Side-chain replacements in a minibinder against a DUF5677 protein

The starting design is an 87-residue helical minibinder that rests its third and fourth helices against the target, a DUF5677 domain-containing protein from Gammaproteobacteria. All structures and binding effects here are computed estimates, and none has been tested by experiment.

Target sequence: MNYISDFRKRHLIDKKANLSSIQTSLEGAAEANKIAYGYISEIEAKDDSEHFQLLSYTNLIGRIYEQVEGMLATIAINCPTSSEALGRVVIEGSINLTYMAMFGNEKTLLAFLSSWVTEHQRKLNEWSENIKSKEYSERVQPMIAERMAVVDIYNEFVQQGINKFGADVGEFRNIWPKSIYKRFEAVGKEDAYYENYHRLSGASHITAEDTISWLLSLNFDDQQRINLAKEAWAYSIMMARLSSLFFIDAVAASCIHFGMRSGTELERMRELKENIIRSVQDIAKSAGVPMI

Starting binder sequence: MKEEFKEILKKYKEEIDEYPEEEREILKEFLKELEEFIESDDFTYKGFKKIIYKYLIKFYKAKLDQKAFQKIVNDLFYLFWKNFDGF

Predicted structure:
């Protein structure tokens, strides 16, 4: 048995079948995100500070874009709950990047990288300590040490950047807002925290809300269940499109941060956002659900 | 863009007494530095970011609420997006 071939069959990955309704639902968002993603590659760094930042931003945007692609792909293969969970990841990453572009600099970026290194070192030390008394300690300690050696290489790289740019990591350690809500607030999107990001938390965390909703639906007749399924599908498509707006904003803020050469790209991204917003309004009206 | 920038600064200067006393002096300094920035040779987004970072640190070290500061930054950032002419 070929497990990869079976997986592809179950999800229609190899089929060229007409999926026009799904394609129509995704095409505008997929095009918009791809066009926006392409603009970061057109930026040239003017000095060492911009070069370091551009490499970092390009990586971060690319990682978020991969999540955007996954979000849209899970809709295309009929996994809409997975799309909602990935949409939350897209929104969070995009808000973090927008905050960095608006309020940060090379020193803030180094603090972000340093905090990951520090936290990962702490977790590896914690793991090593927690297993000292276990029978398997001799087997696992070398694995922890190998991972620590990699983290130490990352730390050396970050320290070189800190020394080069004269960063005071202590000064920048807490400049990053502690809560995701505060990051939304800082970029002027506090309403979106409740309307989009928080609403998606049920998909990212398996909560009692989903179970309660399902139990209630057991009393629905067939037409009520069909309507519920249609509304759930429309919601997932709408949220994927709304999540794309945050990605486009993050790319635009990044381009502004690096001083993009012309306004044509920024105007195009604004047009793409407006098209997405109109499409969400149309979907909401068609499905009889709120725009939120 | 300079005129739209000045209009936003005028709005916040007129509203300054509506903000908590604790942050007024830093906000006044921020607005004054932005007024000087408009007329400087460094009136670019990069110059804007230097001022933003300076006052972000000041608000943070003073342990002050940043809502007013963040609102001003958001209003002005939009002008750079709307009226962006490049590097």
């Amino acid at each position: 048995m070929n497990y990869i071939s079976d997986f592809r069959k179950r999800h229609l990955i190899d089929k060229k079948a007409n999926l026009s309704s799904i394609q129509t639902s995704l095409e505008g968002a997929a095009e918009a995100n791809k066009i926006a993603y392409g603009y970061i590659s057109e930026i040239e760094a003017k000095d060492d500070s911009e070069h370091f930042q551009l490499l970092s931003y390009t990586n971060l945007i690319g990682r978020i874009y991969e999540q955007v692609e996954g979000m849209l792909a899970t809709i295309a293969i009929n996994c809409p709950t997975s799309s909602e969970a990935l949409g939350r990841v897209v929104i969070e990453g995009s808000i973090n990047l927008t905050y960095m572009a608006m309020f940060g600099n090379e020193k803030t970026l180094l603090a972000f990288l340093s905090s990951w290194v520090t936290e990962h070192q702490r977790k590896l030390n914690e793991w090593s300590e927690n297993i000292k008394s276990k029978e398997y300690s001799e087997r696992v300690q070398p694995m922890i040490a190998e991972r620590m050696a990699v983290v130490d290489i990352y730390n050396e790289f970050v320290q070189q950047g800190i020394n080069k740019f004269g960063a005071d990591v202590g000064e920048f350690r807490n400049i990053w807002p502690k809560s995701i809500y505060k990051r939304f607030e800082a970029v002027g999107k506090e309403d979106a925290y409740y309307e989009n990001y928080h609403r998606l938390s049920g998909a990212s965390h398996i909560t009692a809300e989903d179970t309660i909703s399902w139990l209630l639906s057991l009393n629905f007749d067939d037409q009520q269940r069909i309507n519920l399924a249609k509304e759930a599908w429309a919601y997932s498509i709408m949220m994927a499109r709304l999540s794309s707006l945050f990605f486009i904003d993050a790319v635009a803020a990044s381009c502004i941060h690096f001083g993009m050469r012309s306004g044509t790209e920024l105007e195009r991204m604004r047009e793409l956002k407006e098209n997405i917003i109109r499409s969400v309004q149309d979907i909401a009206k068609s499905a009889g659900v709120p725009m939120i | 863009m300079k005129e739209e920038f000045k209009e936003i600064l005028k709005k916040y200067k007129e509203e300054i007494d509506e903000y908590p006393e604790e942050e007024r002096e830093i906000l006044k300094e921020f607005l004054k530095e932005l007024e000087e920035f408009i007329e400087s040779d460094d009136f670019t987004y990069k110059g804007f970011k230097k001022i933003i970072y300076k006052y972000l640190i000041k608000f943070y070290k003073a342990k002050l609420d940043q809502k007013a500061f963040q609102k001003i930054v958001n209003d002005l950032f939009y002008l750079f997006w709307k009226n962006f002419d490049g590097f």

Helix 3 runs from target D47 and E50, past the stretch from A101 to N105, to E171 and I175. Helix 4 starts near target E185, passes F103, and lays aromatic side chains along the target helix bearing A252 and I256 and the loop beyond. Each step alters the working design, meaning the best one so far.

Step 1. N74M replaces a helix 4 asparagine that hydrogen-bonds to the backbone of target A186 and touches V187. Predicted binding goes down, and N74 stays. The model cannot place this variant reliably. Methionine has no amide to offer the backbone, so the lost hydrogen bond is a likely cause.

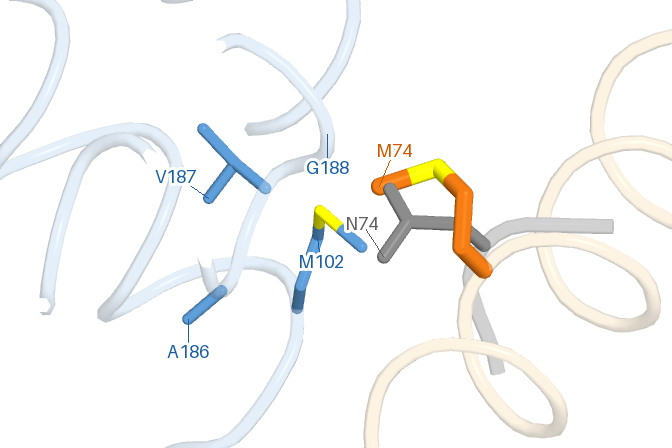
N74M beside target M102, A186, V187 and G188, with the old side chain gray, the new one orange and target residues blue. The close-ups each come from a single predicted structure, whose polar contacts are dashed; the discussion ignores those that don't recur across predictions.

Step 2. F84G and F87L alter the binder's tail end, where F84 lies against target G259, M260, S262 and L266, and F87 against G259. Carrying both, the binder is probably weaker than the working design. No dependable pose emerges. Glycine removes a whole ring and tends to loosen a helix, though the leucine may also contribute.

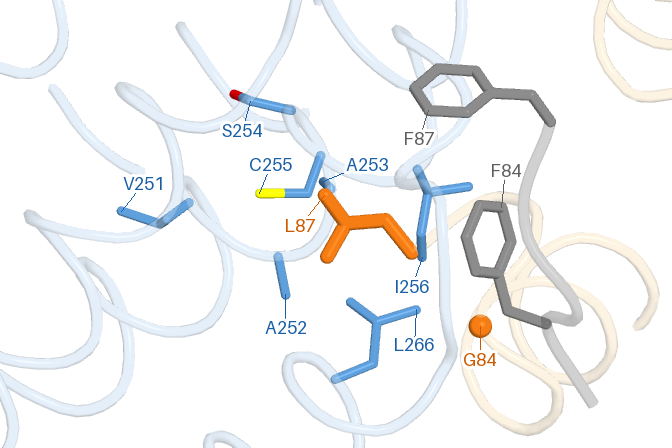
F84G and F87L, laid onto the earlier pose, with target A252, C255, I256 and L266.

Step 3. V73L lengthens a helix 4 side chain that rests on target F103. The change is predicted to hurt binding. The variant finds no convincing placement. Since both residues are hydrophobic, shape is the likelier problem: there may be no room for an extra carbon against the ring.

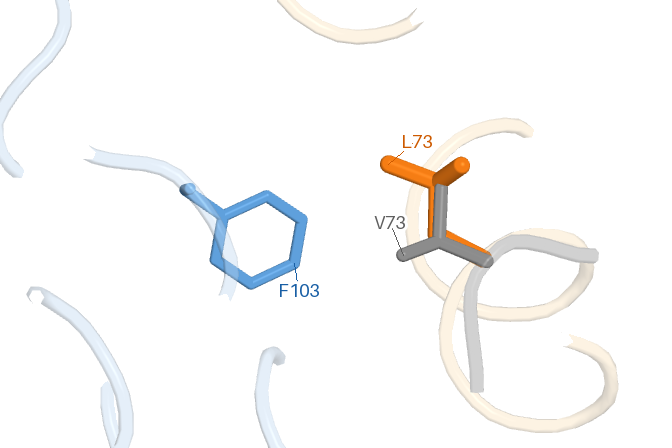
V73L beside target F103.

Step 4. K61E reverses a helix 3 charge that pairs with target E171, while F77L shrinks a helix 4 residue nestled against target M102, A253 and I256. Together they produce looser predicted binding than the working design. The docking becomes uncertain. Glutamate would repel E171, and leucine would fill less of the hydrophobic patch; either could be responsible.

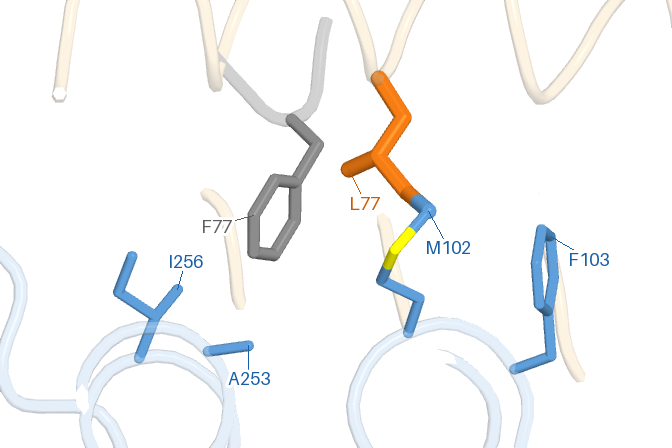
F77L among target M102, F103, A253 and I256.

Step 5. Y53R replaces a helix 3 tyrosine that leans on target N105 and F172. Relative to the working design, modelled binding deteriorates. No trustworthy complex remains to inspect, but a long, charged side chain plausibly suits this partly hydrophobic surface poorly.

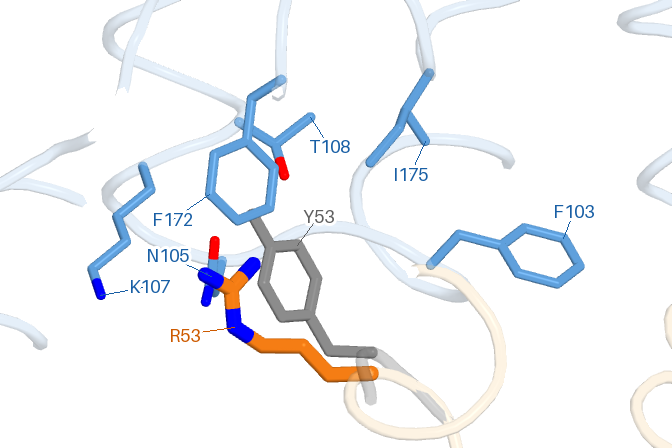
Y53R near target F103, N105, K107 and F172.

Step 6. K49R and I52M both fall in helix 3. K49 hydrogen-bonds to target H257 and the backbone of A101 and G104 while lying along M102 and F103, which I52 only grazes. The variant's affinity probably sinks below that of the working design. Its position on the target is unresolved. Arginine's broad, flat tip may not fit where lysine's compact amine does, although I52M cannot be excluded.

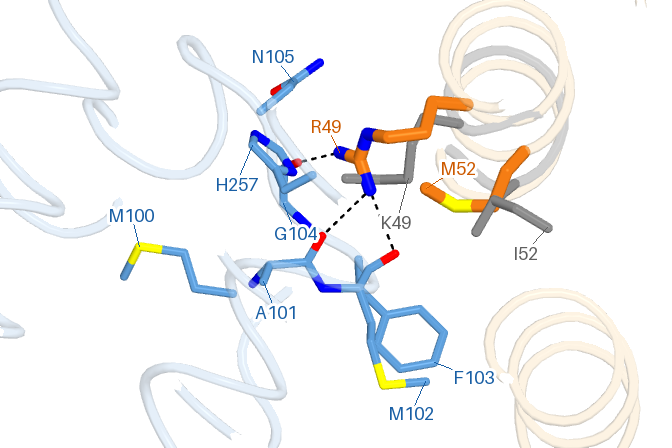
K49R and I52M with target A101, M102, F103, G104 and H257.

Step 7. V73F puts a ring in place of the valine touching target F103. Binding goes down in the prediction. Again there is no reliable pose. With leucine and phenylalanine each tested alone, the simplest inference is that this gap favors a small side chain.

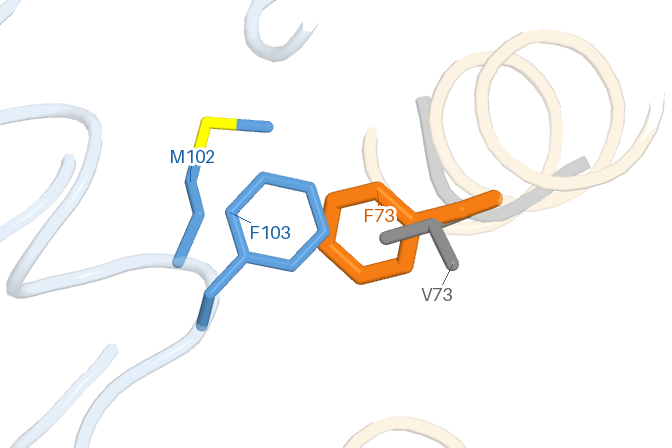
V73F beside target M102 and F103.

Step 8. F77K and F80K put lysines into helix 4, where F77 contacts target M102, A253 and I256, and F80 just brushes I256. With this pair, the binder is probably weaker than the working design. The model settles on no clear arrangement. Burying a charge at position 77 would be costly, but that replacement is not tested alone.

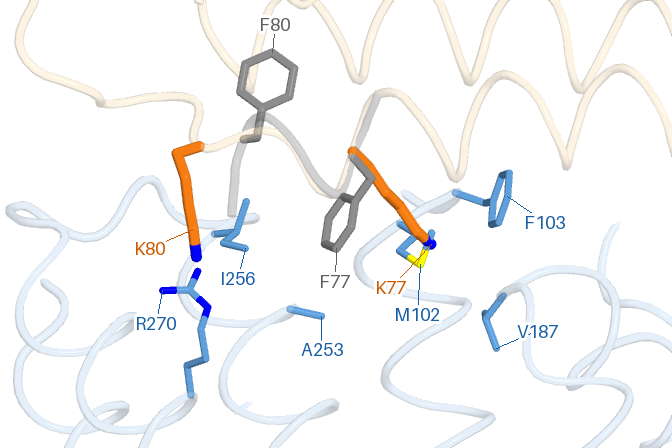
F77K and F80K, laid onto the earlier pose, with target M102, F103, A253 and I256.

Step 9. I52F enlarges a residue at the margin of target M102 and F103, and F84Q replaces the ring against target G259, M260, S262 and L266. The combination is expected to hurt binding, so the starting sequence remains the working design. The variant's placement is doubtful. Crowding at 52 and lost hydrophobic surface at 84 are both plausible causes.

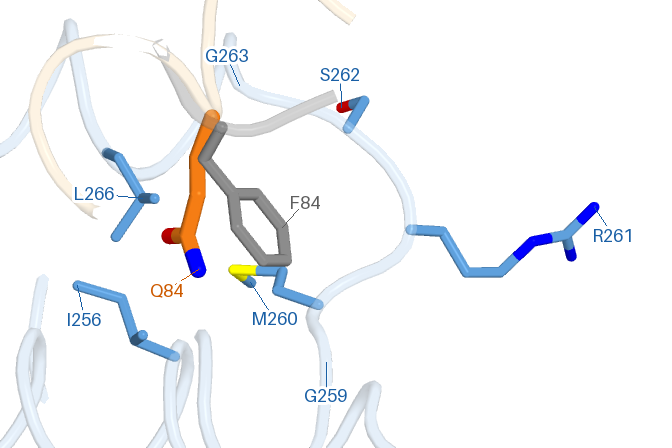
F84Q, laid onto the earlier pose, with target I256, G259, M260, S262 and L266.

Step 10. K46R and Y53L change helix 3, where binder K46 forms salt bridges with target D47 and E50, and Y53 touches target N105 and F172. The pair produces tighter predicted binding, and both replacements enter the working design. R46 keeps the E50 bridge, gives up D47 and hydrogen-bonds to the backbone of target F258, despite lying against the target's own positively charged K46. L53 settles on target G104 and N105. Elsewhere, binder L56 gains target F103 and F84 gains R261, while Q70 leaves F103. Arginine's extra hydrogen-bond donors may help, as may a compact, uncharged residue at 53; their shares cannot be separated.

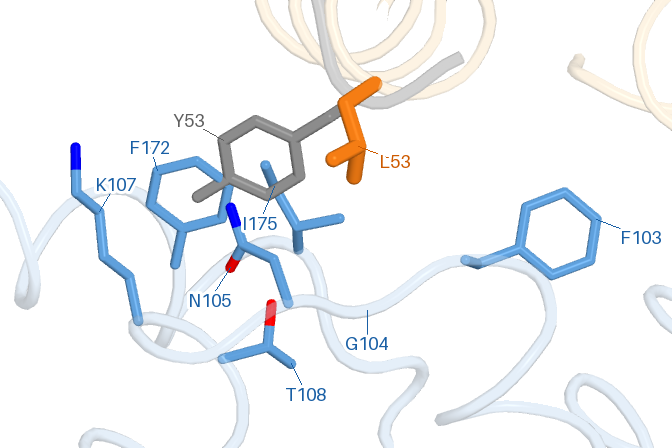
Y53L with target F103, G104, N105 and F172.

Step 11. Y45F removes a helix 3 hydroxyl, and W81Y exchanges a helix 4 ring. Y45 hydrogen-bonds to the backbone of target A101 and touches I256 and H257. W81 now contacts target D249, A252, I256, L266 and K273, with a hydrogen bond to the L266 backbone. Relative to the working design, computed binding improves greatly, and both replacements are kept. F45 retains its packing without the hydrogen bond. Y81 still touches A252 and I256 and hydrogen-bonds to D249 and K273, while binder F84 trades L266 for A252 and C255. Tyrosine seems well matched to a hydrophobic patch with a charged rim, and its smaller ring may make room for F84, though Y45F could share the credit.

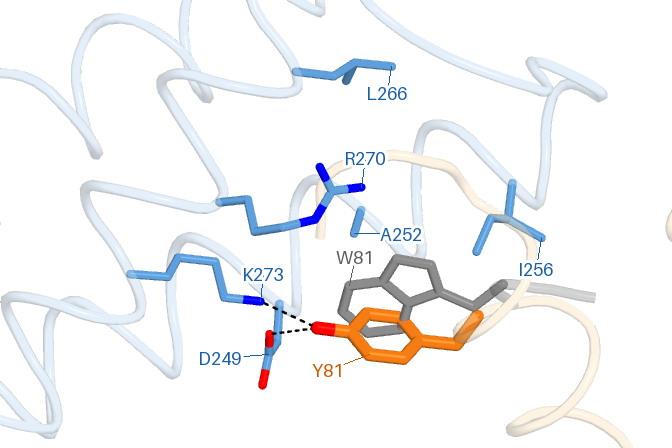
W81Y among target D249, A252, I256, L266 and K273.

Step 12. D85H replaces an aspartate at the end of helix 4 that touches target L266. The variant's affinity probably falls far below that of the working design. H85 holds no steady contact, and the binder shifts: F84 loses target A252, C255 and I256, while F80 picks up I256. Unseating F84 may explain the cost, though the old L266 contact does not reveal why the shift happens.

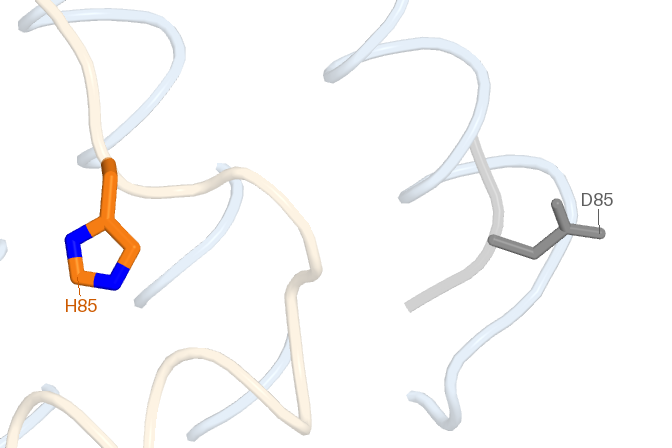
D85H, with the old binder laid onto the variant's pose and no target residue close enough to draw.

Step 13. K49R returns, this time with N74D. K49 still bonds to target H257 and the A101 and G104 backbone, and N74 to the A186 backbone. Predicted binding goes down sharply. The complex cannot be modelled with confidence. Aspartate lacks asparagine's hydrogen-bond donor, which fits the methionine result, and arginine may again disturb the lysine's site. Neither effect is isolated.

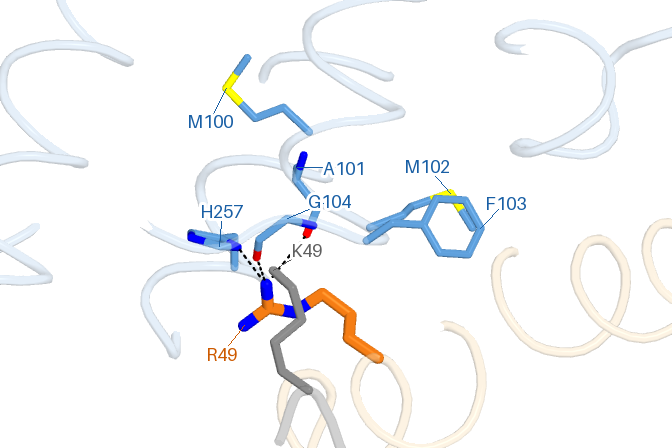
K49R with target A101, M102, F103, G104 and H257.

Step 14. F84G and F87L are tried in the current background, where F84 touches target A252, C255, I256 and M260 through S262, and F87 only skims K273. Carrying them, the binder is probably much weaker than the working design. No credible pose results. Given how little F87 touches, the missing F84 ring is the stronger suspect.

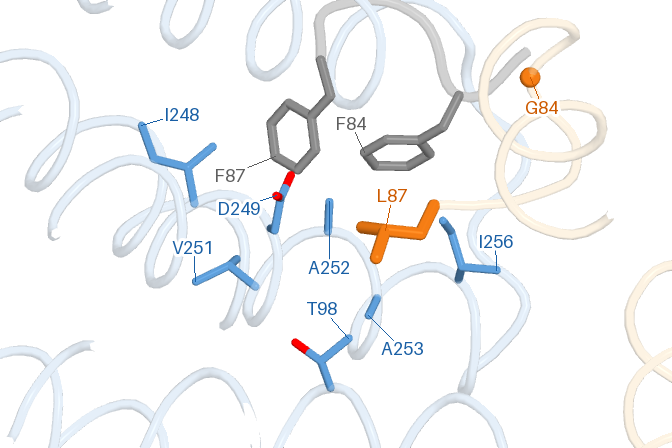
F84G and F87L with target D249, A252, A253 and I256.

Step 15. L56Q puts an amide on a helix 3 position that contacts target I175. The change is predicted to help binding and joins the working design. Q56 keeps the I175 contact and adds a hydrogen bond to target Y99. Binder Q70 regains target F103, and D85 comes near the like-charged target D249. Glutamine probably suits this spot because its stem can pack while its tip reaches a polar partner.

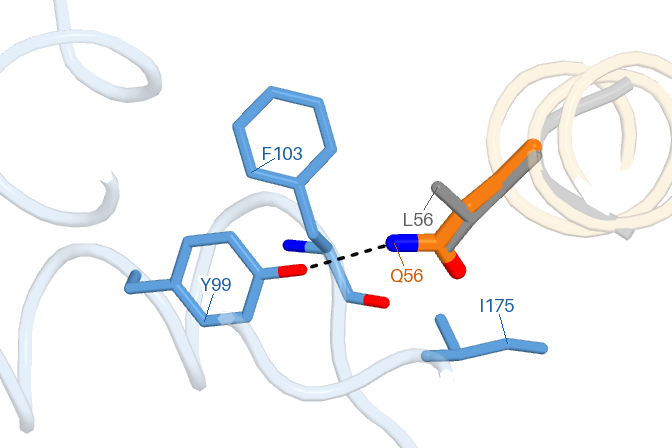
L56Q with target Y99, F103 and I175.

Step 16. F84G is paired with G86E. F84 now sits among target Y39, A252, C255, I256 and M260 through G263, while G86, in the binder's tail, lightly touches L266 and R270. The pair produces far looser predicted binding and is dropped. G84 merely grazes G263 and L266, and E86 finds no lasting partner. Binder Y81 gains contact with target R270, including a backbone hydrogen bond, but Y81 and D85 both lose their bonds to K273. Emptying the F84 site probably rearranges this end of the interface, although G86E may contribute.

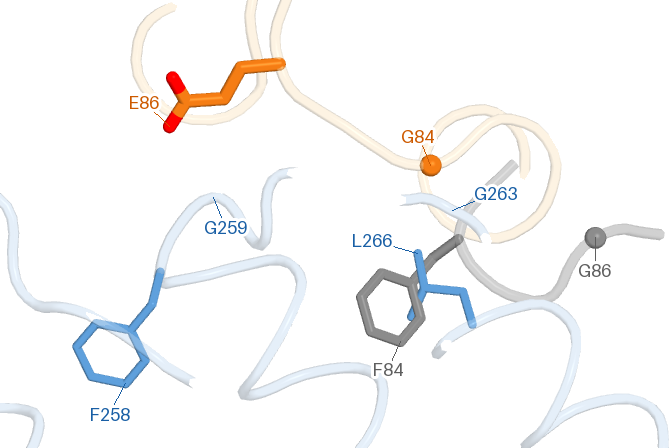
F84G and G86E, with the old binder laid onto the variant's pose, near target F258, G259, G263 and L266.

Step 17. F43Y alters a binder loop residue with no steady target contact, and F69R a helix 4 residue on the fringe of target F103. Modelled binding deteriorates greatly, so neither is kept. Their own contacts are unchanged and do not explain this. However, binder I52 loses target F103, L53 loses G104, and Q56 loses its bond to Y99, suggesting a disturbance in how the binder supports helix 3.

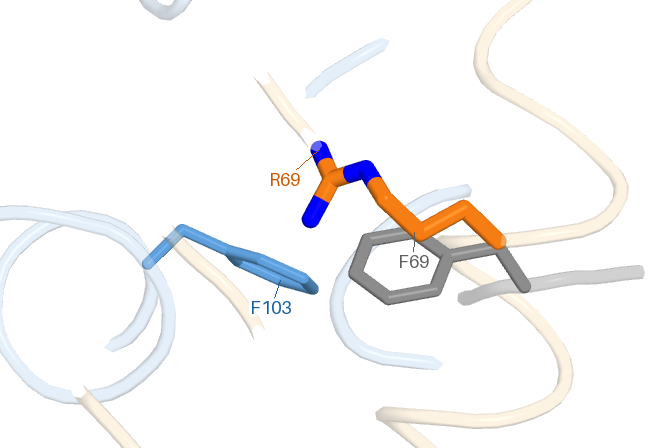
F69R beside target F103.

The best design overall is the one from step 15, carrying Y45F, K46R, Y53L, L56Q and W81Y. It has a confidently modelled interface and is predicted to bind far better than the start.

Final binder sequence: MKEEFKEILKKYKEEIDEYPEEEREILKEFLKELEEFIESDDFTFRGFKKIILKYQIKFYKAKLDQKAFQKIVNDLFYLFYKNFDGF

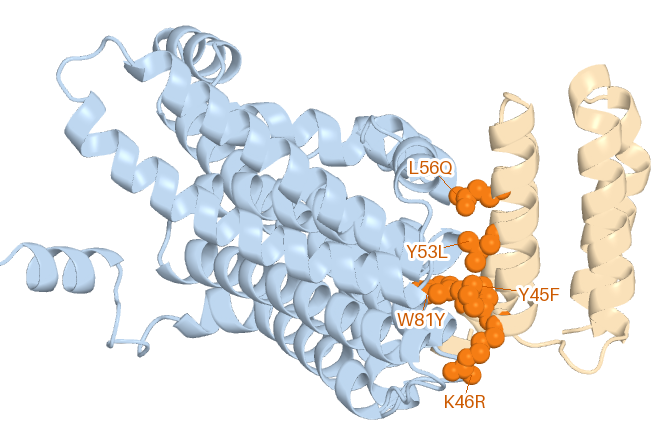
The final complex, with the target pale blue, the binder pale orange and side chains that differ from the start as orange spheres.

The predictions favor a hydrophobic center with well-placed polar partners. Binder F45, F77, Y81 and F84 surround target I256, with the Y81 hydroxyl able to reach D249 and K273. Target F103 is best met by a small valine at binder position 73, with compact, uncharged L53 nearby on target G104 and N105. The target's backbone appears to want hydrogen-bond donors: binder R46 for F258, K49 for A101 and G104, and N74 for A186. Binder Q56 serves target Y99, while R46, K61, K67 and D85 complement target E50, E171, E185 and K273.

Single replacements argue against enlarging binder V73, or placing arginine at 53, methionine at 74 or histidine at 85. Paired replacements, with less certainty about the cause, argue against losing the rings at 77 and 84, swapping K49 for arginine, or making 61 or 74 acidic. The predictions also favor leaving F43 and F69 in place, even though they have little direct contact with the target.